Biochemist: The target is a type II toxin-antitoxin HicA family toxin from Enterococcus: MVKNDKLYDKIKRSPNNTSFIDLKKLLEYYGFIVKNRTGGSHYTVTHPKIDFPIKPLAKHSPVKRPYVKDFLNWIDEVKED
The starting antibody Fv, numbered sequentially along each chain, is: VH: QVQLTESGPGLVAPSQSLSITCTVSGFSKTSRIIHWVRQPPGKGLEWLVVIWTEDSKYYNSALKSRLSISKDNSKSQVFLKMNSLQTDDTAMYYCARFNRRHYWGQGTTLTVSS VL: DIELTQSPATLSVTPGDSVSLSCRASQSVDKRLHWYQQKSHESPRLLIKYASELLSGIPSRFSGSGSGTDFTLSINSVETEDFGMYFCQQAFFYPLTFGGGTKLEIK
Where does it sit?

Structural biologist: Across the target's loop from H47 to P53, the flanking strand residues, and an acidic helix carrying D70, E77 and E80, followed by D81. Every structure and binding verdict here comes from computation, with nothing measured. Each step is compared with the reference, the best design so far.

Biochemist: Start with S to G at position 31 of VH, in CDR-H1. Up, down or flat?

Structural biologist: Flat, by prediction. Serine only grazes target E77 and glycine makes no steady contact, so there is probably little to lose. The starting design remains the reference.

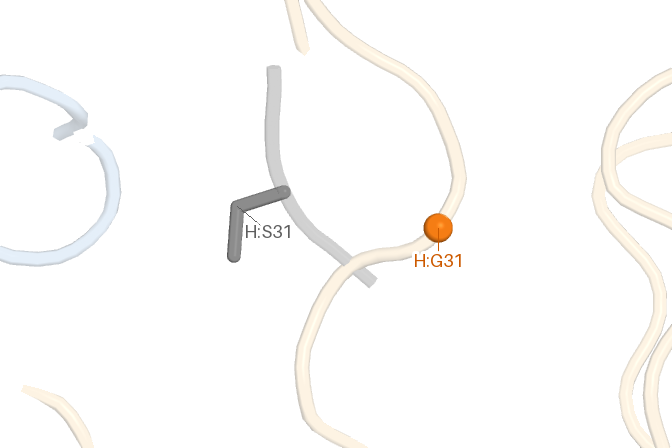
S to G at VH position 31, with the old binder laid onto the new pose, the old side chain gray and the new orange; target residues, blue in these close-ups, are too distant to appear. Only one of the repeated predictions is pictured each time, with dashes for its possible hydrogen bonds; the description keeps to bonds found in a majority of the models.

Biochemist: Is N to G at position 99 of VH, in CDR-H3, an improvement?

Structural biologist: No, a predicted regression. Asparagine hydrogen-bonds to target E77 and D81, while the glycine variant cannot be placed reliably. Losing the amide and loosening the loop may both hurt.

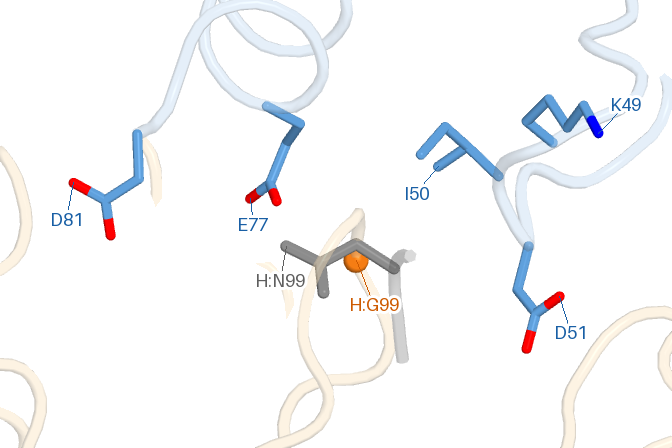
N to G at VH position 99, with target K49, I50, D51, E77 and D81.

Biochemist: Does I to R at position 33 of VH, in CDR-H1, outperform the reference?

Structural biologist: It does in the predictions, and becomes the new reference. Arginine keeps isoleucine's packing against target F52 and E77, adding a salt bridge to E77 and a hydrogen bond to the D51 backbone. Elsewhere, VH S56 loses its bond to target D70, and VL R32 its bond to the H47 backbone. A polar side chain plausibly suits these acidic surroundings better.

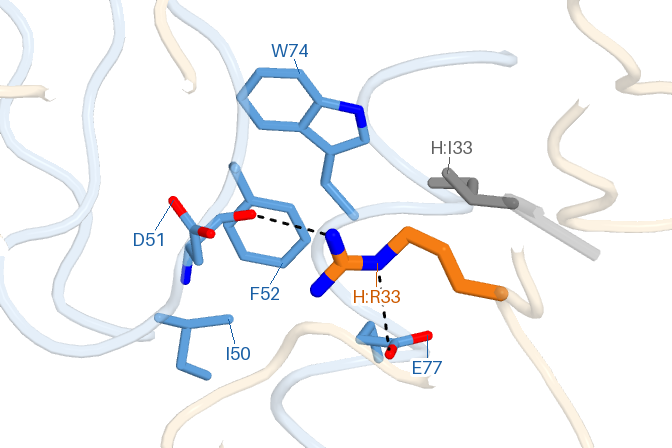
I to R at VH position 33, with target I50, D51, F52, W74 and E77.

Biochemist: What is the expected effect of R to H at position 100 of VH, in CDR-H3?

Structural biologist: It is expected to diminish binding. In the reference, arginine lies against target K49 and I50; with histidine, the pose is uncertain. A shorter, mostly neutral ring may lack the necessary reach or charge.

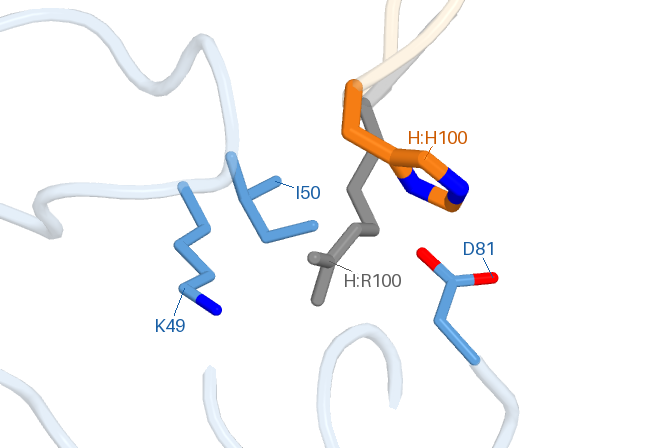
R to H at VH position 100, with target K49, I50 and D81.

Biochemist: What does R to I at position 32 of VH, in CDR-H1, do?

Structural biologist: It weakens predicted binding. Arginine rests against target D76, E77 and E80, forming a salt bridge with E80. Isoleucine offers those acids no partner, which may be why no dependable pose emerges.

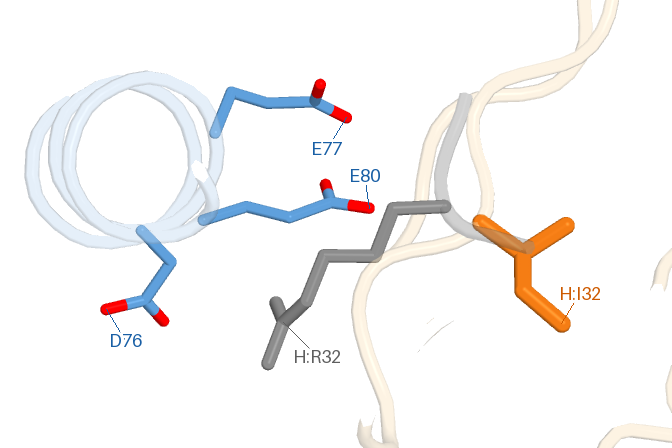
R to I at VH position 32, with target D76, E77 and E80.

Biochemist: R to Y at position 100 of VH: up, down or flat?

Structural biologist: Down, as modelled, and the pose is unreliable. Neither ring replaces arginine beside target K49 and I50, suggesting that its flexibility or charge matters more than bulk.

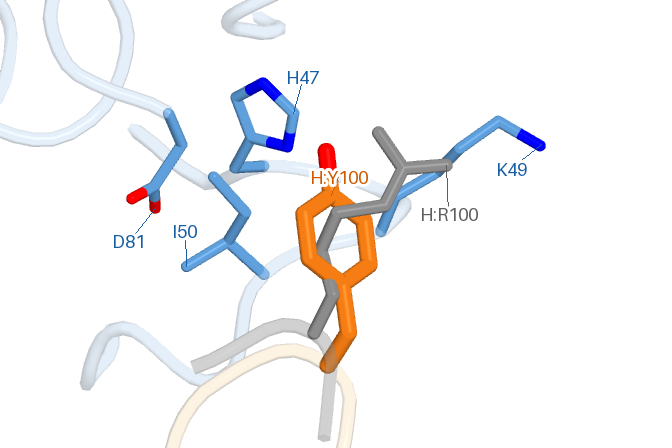
R to Y at VH position 100, with target H47, K49, I50 and D81.

Biochemist: Does R to Y at position 97 of VH, in CDR-H3, improve things?

Structural biologist: No, predicted binding regresses. Arginine forms salt bridges with target E77 and D81, which tyrosine merely brushes. VH N99 also loses its hydrogen bond to E77, so the charge seems to support a wider network.

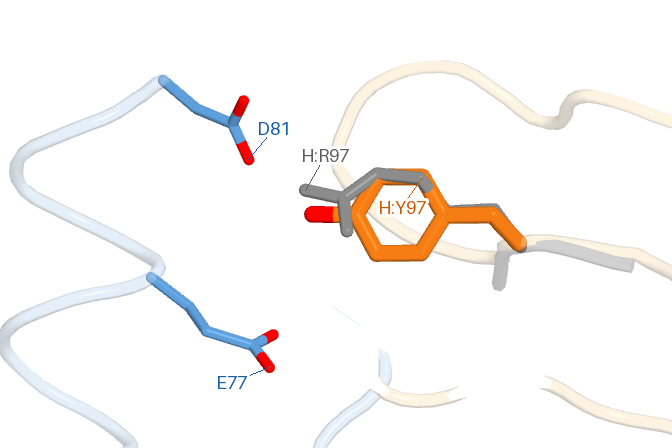
R to Y at VH position 97, with target E77 and D81.

Biochemist: Does F to Y at position 92 of VL, in CDR-L3, beat the reference?

Structural biologist: No, it is predicted to be on par, so phenylalanine stays. Both pack against target I54 and share a backbone-to-backbone hydrogen bond with it. The added hydroxyl finds no partner on the target.

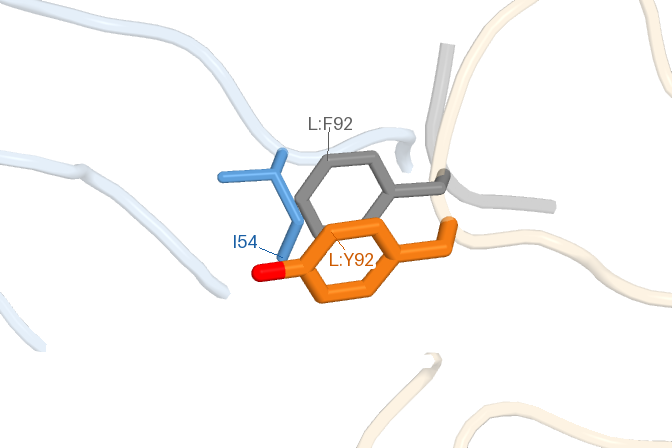
F to Y at VL position 92, with target I54.

Biochemist: What should we expect from R to T at position 97 of VH?

Structural biologist: Diminished binding is expected, with no trustworthy pose. Threonine is short and cannot form salt bridges with target E77 and D81. Taken with tyrosine, this suggests a hydroxyl is no substitute for the charge.

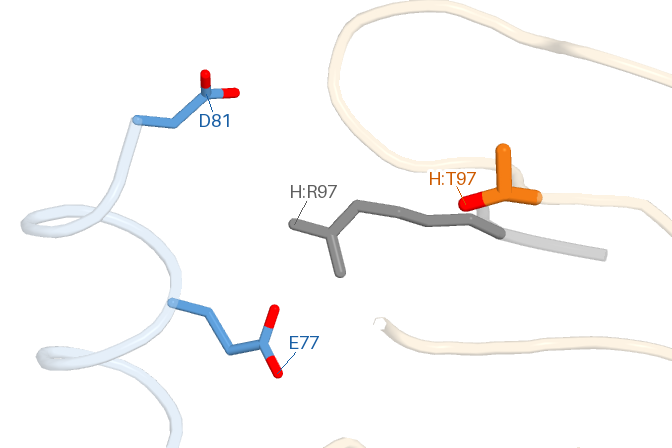
R to T at VH position 97, with target E77 and D81.

Biochemist: What does R to S at position 33 of VH do?

Structural biologist: Nothing notable; predicted binding holds steady, and we keep arginine. Serine gives up the E77 salt bridge, D51 backbone bond and F52 packing on the target. Meanwhile VH Y58 gains a hydrogen bond to target K55, and VL R32 regains the H47 backbone. These may compensate, or the earlier gain may owe more to removing isoleucine than to adding charge.

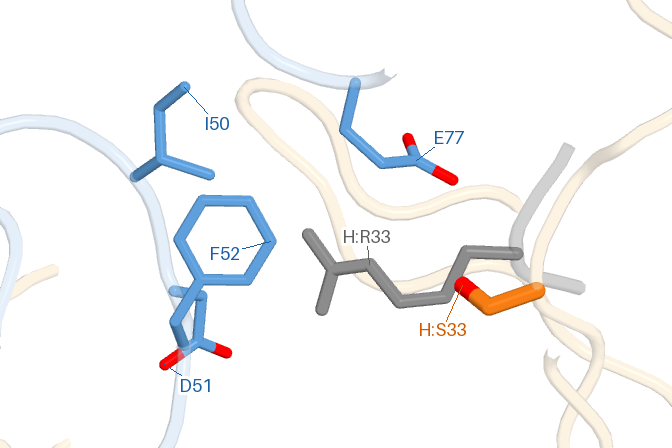
R to S at VH position 33, with target I50, D51, F52 and E77.

Biochemist: Up, down or flat for R to Y at position 32 of VH?

Structural biologist: The prediction is down, with an unsettled pose. Like isoleucine, tyrosine cannot replace the salt bridge to target E80, so this patch appears to favor positive charge.

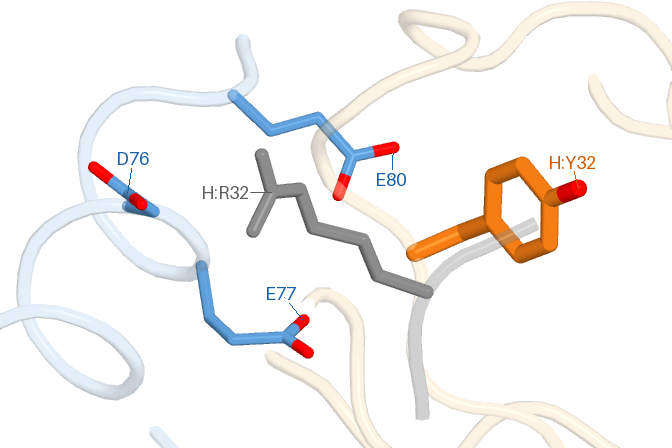
R to Y at VH position 32, with target D76, E77 and E80.

Biochemist: Is R to K at position 32 of VL, in CDR-L1, an improvement?

Structural biologist: Yes, a predicted improvement, and it carries forward. Lysine keeps the hydrogen bond to the target's F52 backbone and the packing on I54, but leaves T46. No contact is gained to explain the result; perhaps the smaller charged tip fits the loop more easily.

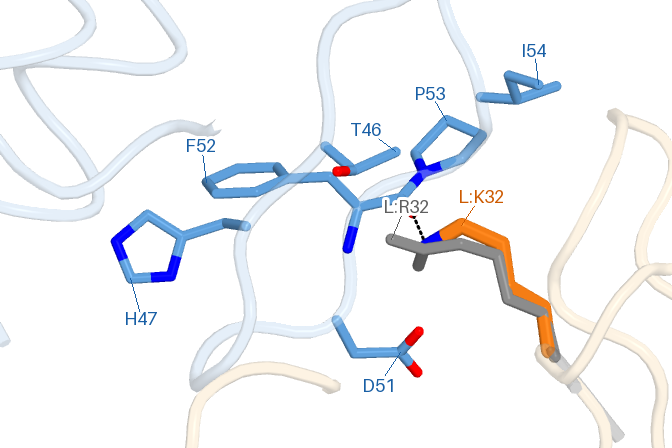
R to K at VL position 32, with target T46, H47, D51, F52, P53 and I54.

Biochemist: Does F to L at position 92 of VL outperform that reference?

Structural biologist: Yes, by prediction, so leucine joins the reference. It retains the backbone bond and packing with target I54. Elsewhere, VH W52 trades target N73 for P53, and VH E54 settles against N73, near the like-charged D70. The cause is unclear, though leucine may let the interface seat better than either ring does.

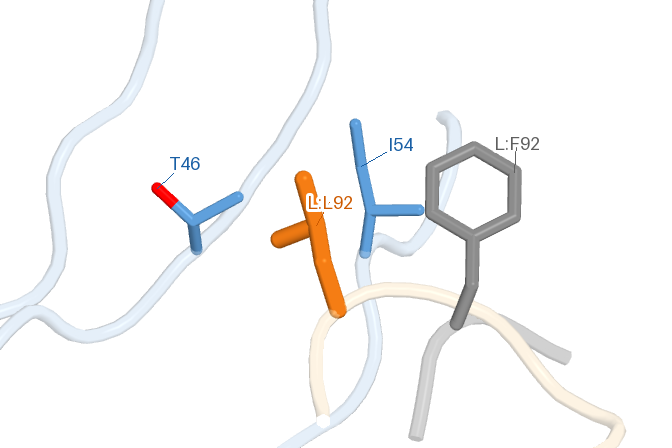
F to L at VL position 92, with target T46 and I54.

Biochemist: What is expected of K to R at position 32 of VL, with leucine now in place?

Structural biologist: It is expected to reduce binding. Lysine here hydrogen-bonds to the target backbone at H47, I50 and F52, whereas arginine keeps only F52. VL Y50 also loses a bond to target D51. The compact amine seems better matched to this loop, and it stays.

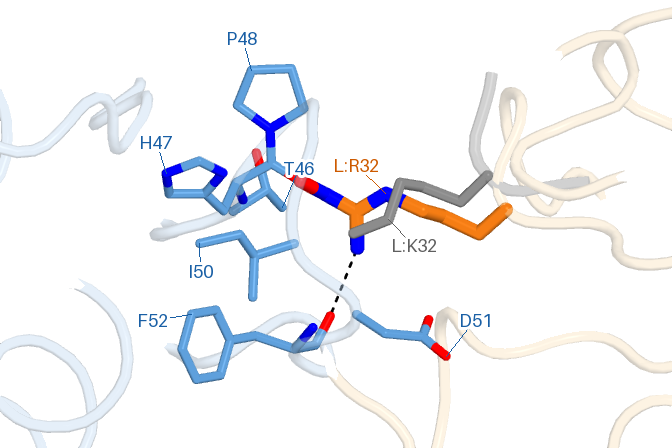
K to R at VL position 32, with target T46, H47, P48, I50, D51 and F52.

Biochemist: What does A to S at position 91 of VL, in CDR-L3, do?

Structural biologist: It weakens modelled binding. Alanine lightly touches target D51, F52 and P53, while serine packs against D51 and hydrogen-bonds to it. However, VL H34 loses its packing on D51, and VH N99 its hold on target E77. The new bond may cost more than it supplies.

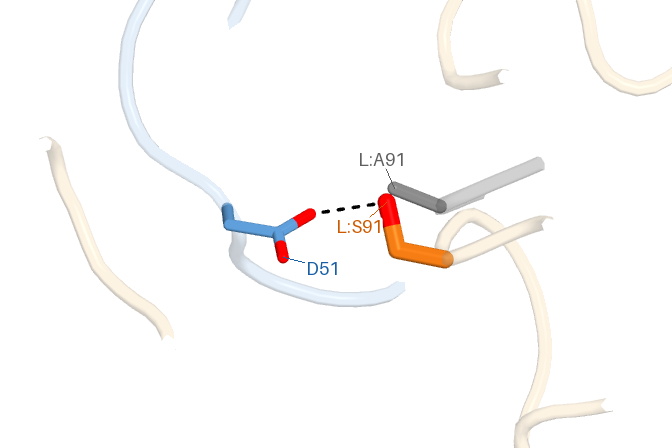
A to S at VL position 91, with target D51.

Biochemist: E to D at position 54 of VH, in CDR-H2: up, down or flat?

Structural biologist: Flat in the predictions, so glutamate stays. Both acids pack against target N73, and aspartate adds a hydrogen bond to it. Both also sit near target D70, so any repulsion probably persists.

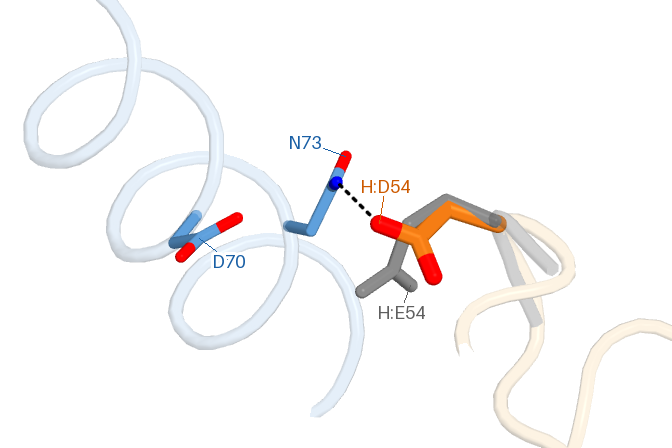
E to D at VH position 54, with target D70 and N73.

Biochemist: Is Y to A at position 94 of VL, in CDR-L3, an improvement?

Structural biologist: No, a large predicted regression. Alanine still touches target P53, but presumably covers far less of it than an aromatic ring. VH R100 also comes off target I50, and VH E54 off N73, suggesting that tyrosine helps position the whole interface.

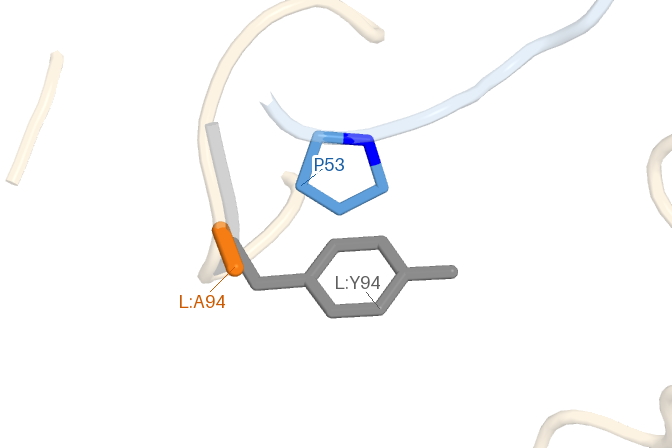
Y to A at VL position 94, with target P53.

Biochemist: Which design comes out best overall?

Structural biologist: The one with I to R at position 33 of VH, and R to K at position 32 and F to L at position 92 of VL. It has a confidently modelled interface and is predicted to bind far better than the start: VH: QVQLTESGPGLVAPSQSLSITCTVSGFSKTSRRIHWVRQPPGKGLEWLVVIWTEDSKYYNSALKSRLSISKDNSKSQVFLKMNSLQTDDTAMYYCARFNRRHYWGQGTTLTVSS VL: DIELTQSPATLSVTPGDSVSLSCRASQSVDKKLHWYQQKSHESPRLLIKYASELLSGIPSRFSGSGSGTDFTLSINSVETEDFGMYFCQQALFYPLTFGGGTKLEIK

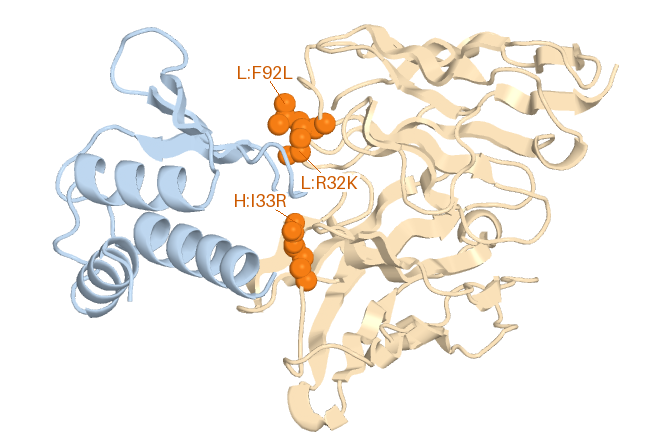
The final complex, with the target pale blue, the binder pale orange and side chains differing from the start as orange spheres.

Biochemist: So what does this target want from a binder?

Structural biologist: Facing its acidic helix, the predictions favor arginine at VH positions 32 and 97, and the amide of VH N99. VH position 33 takes arginine or serine, and VH R100, against target I50, fares better than either ring tried.

Along the target's loop, they favor lysine at VL position 32 for backbone hydrogen bonds, while VH H102, VL H34 and VL Y50 bond to target D51. Target P53 suits the ring of VL Y94, and target I54 suits leucine at VL position 92.

They argue against neutralizing VH R32, R97 or R100, stripping VH N99 or VL Y94 of their side-chain bulk, or adding a hydroxyl at VL position 91. An extra hydrogen bond does not by itself raise predicted binding; what happens to the surrounding contacts seems to matter as much.